Engineer: The site on this peptidylprolyl isomerase combines aromatic side chains, a glycine-rich loop and several arginines. How does a minibinder cover the greasy part while accommodating so much exposed backbone and charge?

The target sequence is: MGVDIVNIKDGDGVNFPKVGDTVRIHYTGTLKSDGKQFDSSVTRNRPFETQIGVGNVIRGWDEGVPKLSLGQKAKLIISSDFGYGARGAGGGSIPPNADLVFEVELLAINGKGVA

The starting binder is: DRSMILKYEKQTEDYLFKFYRLRLDGKYFYFYDAYRRDGDNWIFELSVEVKNLKDMKEKIKEDYGVN

Backbone model:
């Protein structure tokens, strides 16, 4: 239960988000059960920005994203209780009790990107 | 060139939907971001590409029961 992180591409290894930081992220979310994609910032060509660690995103992101360094790409494997729980989300596109896989790339912390 | 404008917002007791127009390379694209209330916070759920505002309203009615 919780969030597991599987590295895909190393970040800088030194710059990690802190609670309250604004992060910019490309993500692709799939259901763990069958791999069906329910959302992707990549396909709409619009990175997602949010404050991290403050309850503006699911717990799996709030706990998982701060473990990534700037420029890192990783899978966050999120149990349903750290995701959207028994309620689900997206009007049913994320069904009840769904475990989730997010492929995420940390593009910037407080506006400072990998350059 | 690329620009994005918030065009419409619908808030219910439990949900917040923000509808955007994206202009990219002379074409318009439309999305809404969906949020669910969690206490004093709005938790982001997903973004959904739609054809226009009418399509967005039909989708949120169908998916969330929101009119």
């Amino acid at each position: 239960m919780g969030v597991d992180i599987v590295n895909i591409k190393d970040g800088d290894g030194v710059n990690f988000p802190k609670v309250g930081d604004t992060v910019r992220i490309h993500y692709t979310g799939t259901l763990k059960s069958d791999g069906k994609q329910f959302d992707s910032s990549v396909t709409r060509n619009r990175p997602f920005e949010t404050q991290i660690g403050v309850g503006n995103v699911i717990r799996g992101w709030d706990e998982g994203v701060p473990k990534l360094s700037l420029g890192q790409k990783a899978k966050l494997i999120i149990s349903s209780d750290f995701g959207y729980g028994a309620r689900g989300a997206g009007g049913g596109s994320i069904p009840p009790n769904a475990d989730l896989v997010f492929e995420v790339e940390l593009l910037a912390i407080n506006g400072k990107g990998v350059a | 060139d690329r620009s994005m404008i918030l065009k419409y917002e619908k808030q219910t007791e439990d949900y917040l939907f923000k509808f955007y127009r994206l202009r990219l390379d002379g074409k318009y694209f439309y999305f809404y971001d969906a949020y669910r209330r969690d206490g004093d916070n709005w938790i982001f759920e997903l973004s959904v590409e739609v054809k226009n505002l009418k399509d967005m309203k039909e989708k949120i009615k169908e998916d969330y029961g929101v009119n």

Analyst: Mainly through its fourth strand. Binder Ile43 rests on target Val57, binder Phe44 on target Tyr27 and Phe48, and binder Leu46 on target Asp39 and Gly90, with backbone hydrogen bonds along the way. All structures and binding effects here are predicted, not measured.

Engineer: What does R36H do to the starting binder?

Analyst: It outperforms the start in silico by a wide margin and becomes the parent. Binder Arg36, in the third strand, hydrogen-bonds to the backbone of target Gly88 but lies against target Arg87, a like charge. His36 gives up that bond and contacts target Tyr84 and Arg87. Relief of repulsion probably explains the gain.

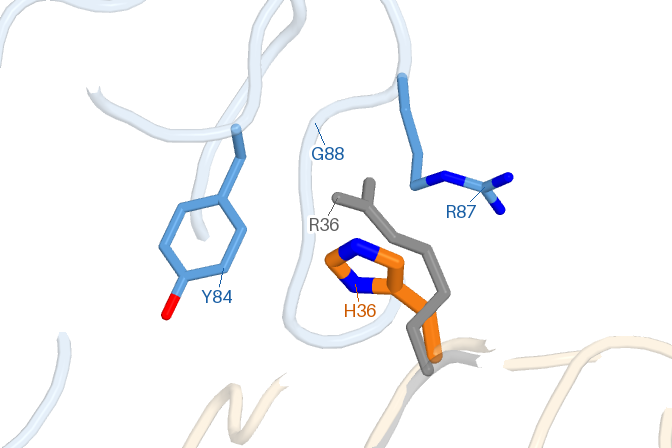
R36H beside target Tyr84, Arg87 and Gly88, with the old side chain gray, the new one orange and target residues blue. Dashes in these pictures mark polar contacts in a single prediction; the text follows the consensus of the predictions, so the two can differ.

Engineer: And Y15F, in the second strand?

Analyst: Predicted binding is essentially unchanged, so the parent stays. Either ring only grazes target Arg87, suggesting the hydroxyl contributes little.

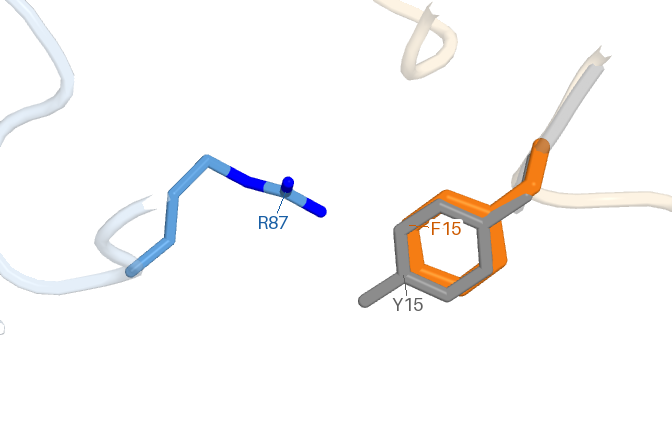
Y15F with target Arg87.

Engineer: What about H36L?

Analyst: It ties with the parent by the score, and histidine stays. Leu36 keeps contact with target Arg87 and trades Tyr84 for Ala89, while binder Arg37 gains a backbone hydrogen bond to Arg87. Shedding the positive charge seems to matter more than having a ring.

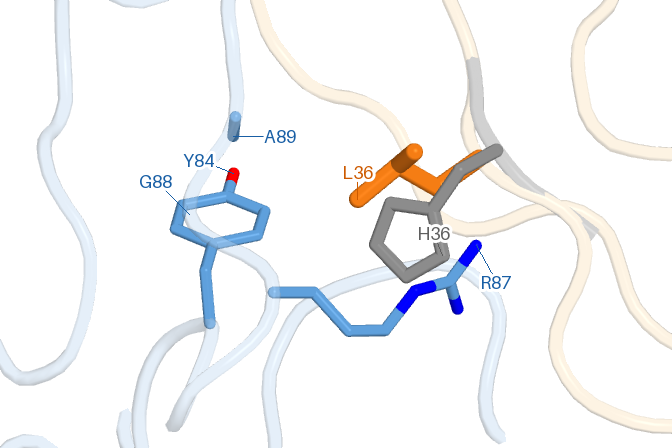
H36L with target Tyr84, Arg87, Gly88 and Ala89.

Engineer: How does F44Q+L46F fare?

Analyst: It underperforms badly in silico, and no reliable binding arrangement emerges. In the parent, binder Phe44 sits against target Phe48 and its backbone bonds to target Asn56 and Tyr84, while binder Leu46 covers target Asp39 and Gly90. Glutamine may be too polar for the first spot, or phenylalanine too bulky for the second.

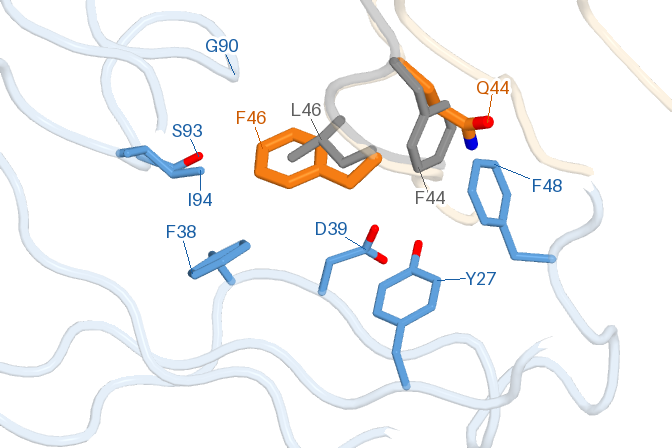
F44Q+L46F with target Tyr27, Phe38, Asp39, Phe48, Gly90, Ser93 and Ile94.

Engineer: What happens with W42V, on the same strand?

Analyst: Predicted binding is weaker. Tryptophan and valine both merely brush target Gly55 and Asn56, so the contacts don't explain it. The large ring might support the binder's own fold.

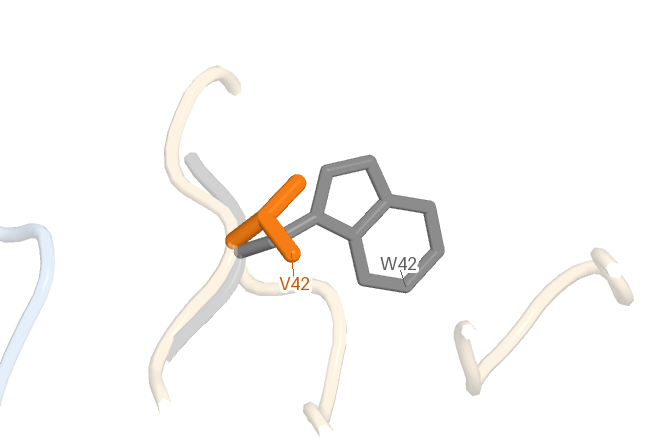
W42V, with no target residue close enough to draw.

Engineer: And R2Y+H36F?

Analyst: That mutant is far inferior by the score. Binder Arg2, in the first strand, hydrogen-bonds to the backbone of target Asn45, whereas Tyr2 only skims target Arg46. Phe36 keeps histidine's partners, target Tyr84 and Arg87, and binder Glu45 gains a salt bridge to Arg87. The lost hydrogen bond is a plausible cause, but neither mutation is isolated.

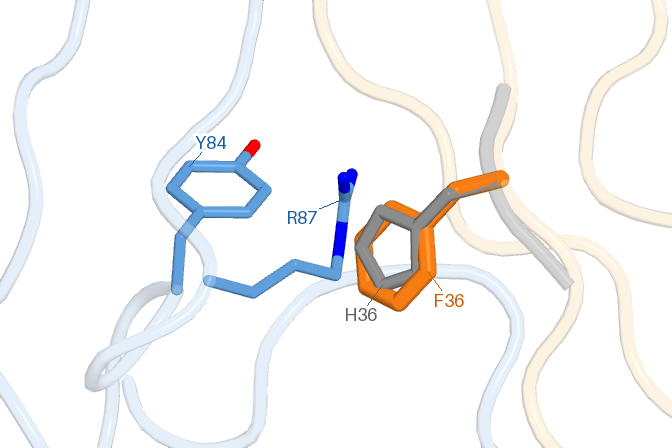
H36F with target Tyr84 and Arg87.

Engineer: What does R2V+F31Y give?

Analyst: Much weaker predicted binding, with no trustworthy placement on the target. Valine cannot reproduce the side-chain bond from binder Arg2 to target Asn45, and tyrosine adds a hydroxyl to the third-strand ring that lies against target Arg46 in the parent. Either could be responsible.

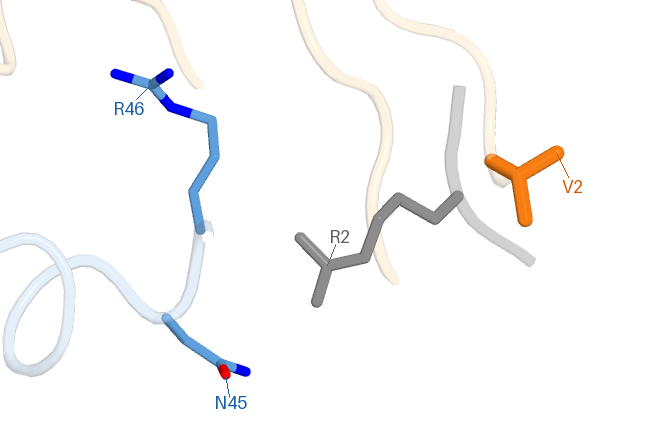
R2V, laid onto the parent's pose, with target Asn45 and Arg46.

Engineer: How about D63E, in the helix?

Analyst: It underperforms the parent heavily in silico. Binder Asp63 hardly reaches target Gly91, while Glu63 hydrogen-bonds to target Asn56, and binder Phe31 loses contact with target Arg46. Such a change of partners suggests that the binder sits differently, so the new bond need not be a net gain.

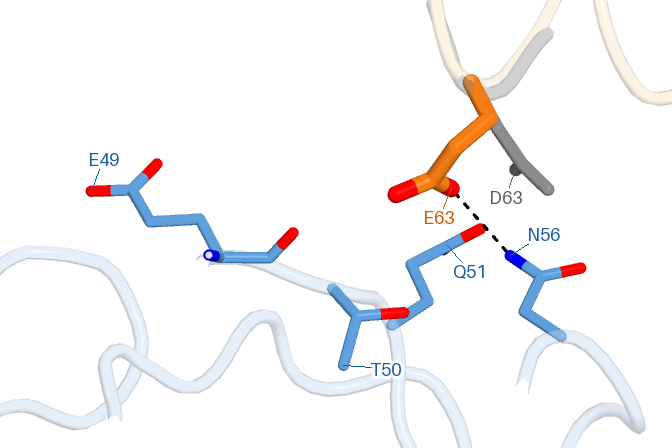
D63E, with the old binder laid onto the new pose, near target Glu49, Thr50, Gln51 and Asn56.

Engineer: What is the result for H36I+L46G?

Analyst: Predicted binding is far weaker. Binder Ile36 retains target Arg87 but not Tyr84, and Gly46 scarcely touches target Tyr27 and Asp39. Binder Arg37 gains a backbone bond to target Arg87, but the bonds from binder Arg2 to target Asn45 and binder Glu45 to target Tyr84 disappear. Since leucine is tolerated at 36, I suspect the space left at 46, though the pair cannot prove it.

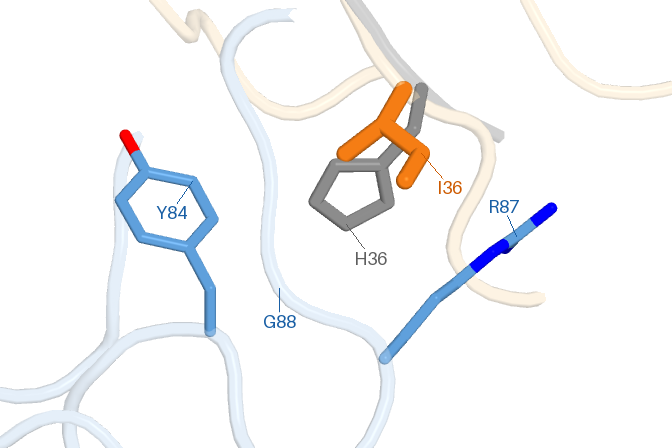
H36I with target Tyr84, Arg87 and Gly88.

Engineer: And F31A+E45G?

Analyst: By the score, it is greatly inferior. Binder Ala31 loses most of the ring's contact with target Arg46. Gly45 keeps the backbone bond to target Tyr84, but loses glutamate's contact with target Ala89 and its bond to the Gly90 backbone. Binder Arg2 also lets go of target Asn45. Both truncations remove contacts, and glycine may loosen the strand too.

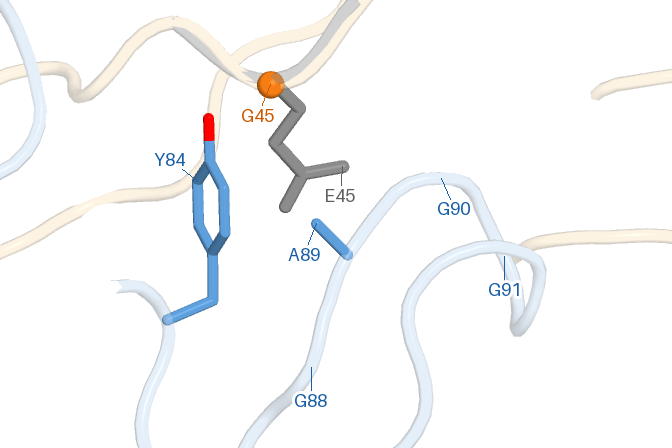
E45G with target Tyr84, Gly88, Ala89, Gly90 and Gly91.

Engineer: What about R23K+D40E?

Analyst: It performs on a par with the parent in silico and is not kept. Both mutations preserve charge, and neither position, in the second strand and a loop respectively, touches the target consistently before or after. Binder Ser47 loses a hydrogen bond to target Arg44 at no evident cost.

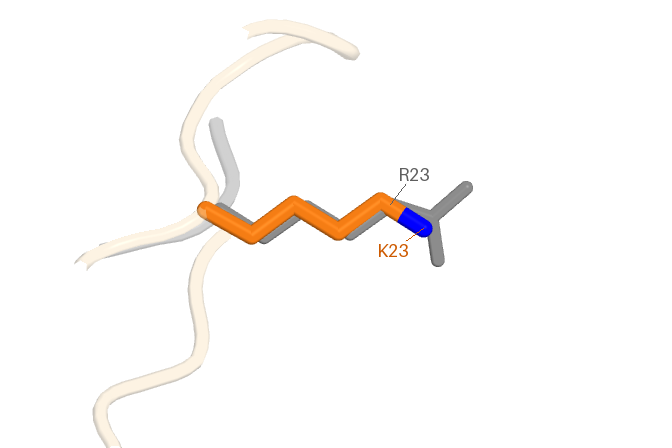
R23K, with no target residue close enough to draw.

Engineer: How does M4E+D14E compare?

Analyst: Predicted binding is much stronger, and this mutant becomes the parent. In the binder's first strand, Met4 only grazes target Arg46, whereas Glu4 forms a salt bridge with it. Binder loop residue Asp14 has no lasting contact, but Glu14, one methylene longer, bridges to target Arg87. Matching both arginines with acids probably helps, although their shares are unresolved.

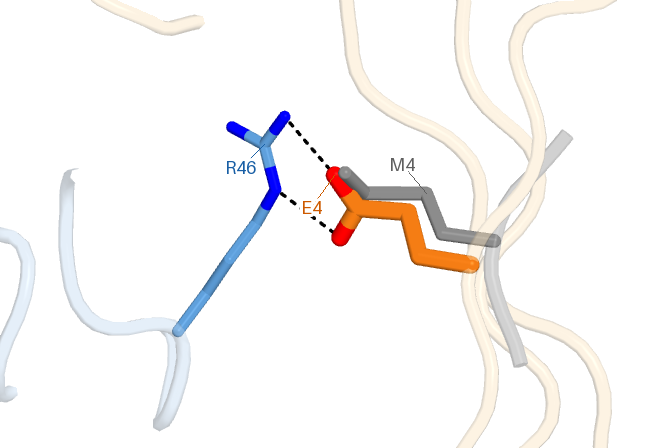
M4E with target Arg46.

Engineer: What does E4R do to that parent?

Analyst: It makes it far inferior by the score. The salt bridge to target Arg46 gives way to two neighboring positive charges. Binder Asp33 also loses its bridge to that arginine, binder Phe31 leaves target Arg44, and binder Glu45 stops packing against target Tyr84. Charge at position 4 appears important, though reversal both removes attraction and adds repulsion.

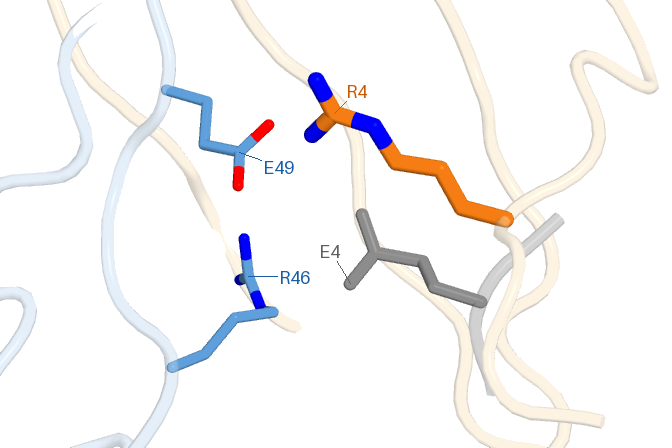
E4R with target Arg46 and Glu49.

Engineer: And E14G+F44L?

Analyst: The pair underperforms sharply in silico. Binder Gly14 loses the bridge to target Arg87. Leu44 keeps its backbone bonds and touches target Phe48, but no longer Tyr27. Binder Tyr15 gains a bond to target Arg87, binder Ser47 swaps side-chain contacts with target Arg44 for a backbone bond, and binder Glu45 loses its backbone bond to target Tyr84. Leucine may underfill the aromatic pocket, but the glycine could contribute as well.

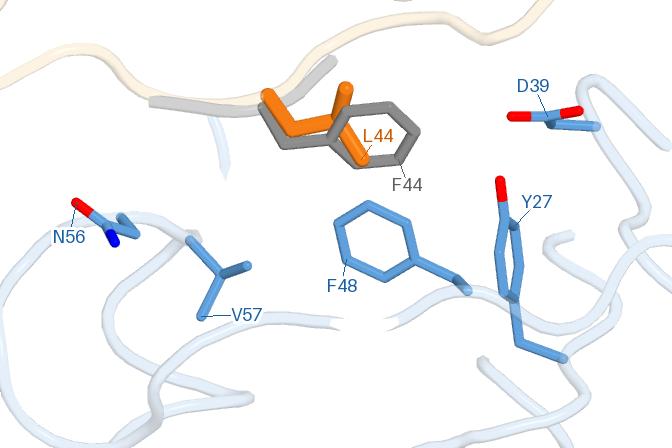
F44L with target Tyr27, Asp39, Phe48, Asn56 and Val57.

Engineer: What about R2Y+L46Q?

Analyst: Binding is predicted to be weaker. Binder Tyr2 loses the bond to target Asn45. Gln46 touches target Gly90 and bonds to its backbone, but gives up Asp39. Binder Glu45 separates from target Tyr84, and binder Tyr64 from target Gly90. New contacts from binder Leu22 to target Arg46 and binder Ser47 to target Arg44 apparently fail to compensate.

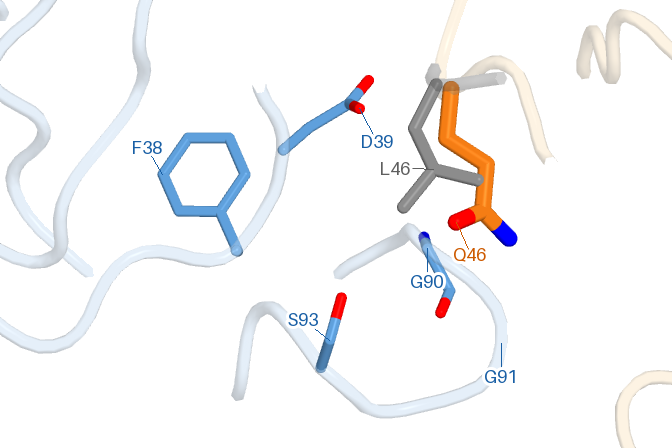
L46Q with target Phe38, Asp39, Gly90, Gly91 and Ser93.

Engineer: And E14D+H36L?

Analyst: It is level with the parent by the score, so the parent stays. Binder Asp14 loses the bridge to target Arg87, while Leu36 touches Arg87 but not Tyr84, which also loses packing from binder Glu45. Binder Arg37 and Ser47 gain backbone bonds to target Arg87 and Arg44, respectively. The bridge from position 14 therefore looks dispensable, at least in this combination.

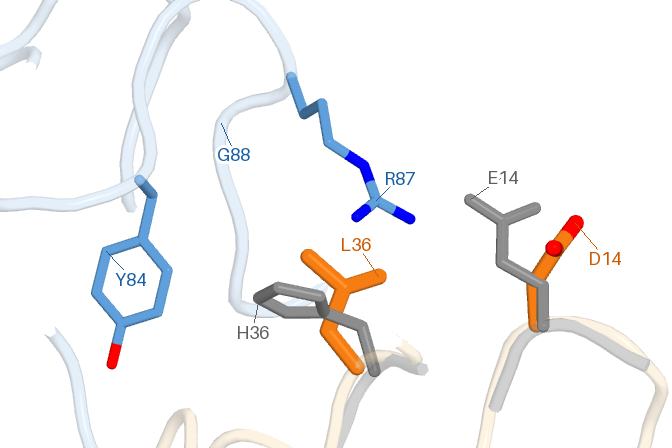
E14D+H36L with target Tyr84, Arg87 and Gly88.

Engineer: Which design is best overall?

Analyst: The one carrying M4E+D14E+R36H, which far outperforms the start in silico and has a confidently predicted interface.

Its sequence is: DRSEILKYEKQTEEYLFKFYRLRLDGKYFYFYDAYHRDGDNWIFELSVEVKNLKDMKEKIKEDYGVN

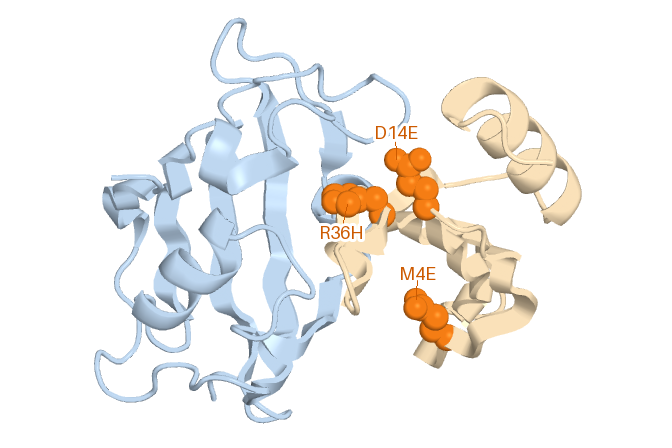
The whole final complex, with the target pale blue, the binder pale orange and side chains that differ from the start as orange spheres.

Engineer: So what does this target want from a binder?

Analyst: The predictions favor a strand that bonds through its backbone to target Asp39, Asn56 and Tyr84. Along it, they favor binder Phe44 against target Tyr27 and Phe48, a medium-sized hydrophobe such as Leu46, and Glu45 reaching the glycine-rich loop. Around target Arg46, they favor acids at binder positions 4 and 33 and the ring of Phe31, with Arg2 bonding to the nearby Asn45 backbone. The evidence for 2, 31, 44, 45 and 46 comes only from paired mutations, and 33 is never varied.

Beside target Arg87, histidine or leucine suits binder position 36, and Glu14 offers an apparently optional salt bridge. Binder Trp42 and Asp63 are best retained despite their faint contacts. Above all, the predictions argue against positive charge at binder positions 4 and 36, facing the target's arginines, and against stripping side chains from the central strand.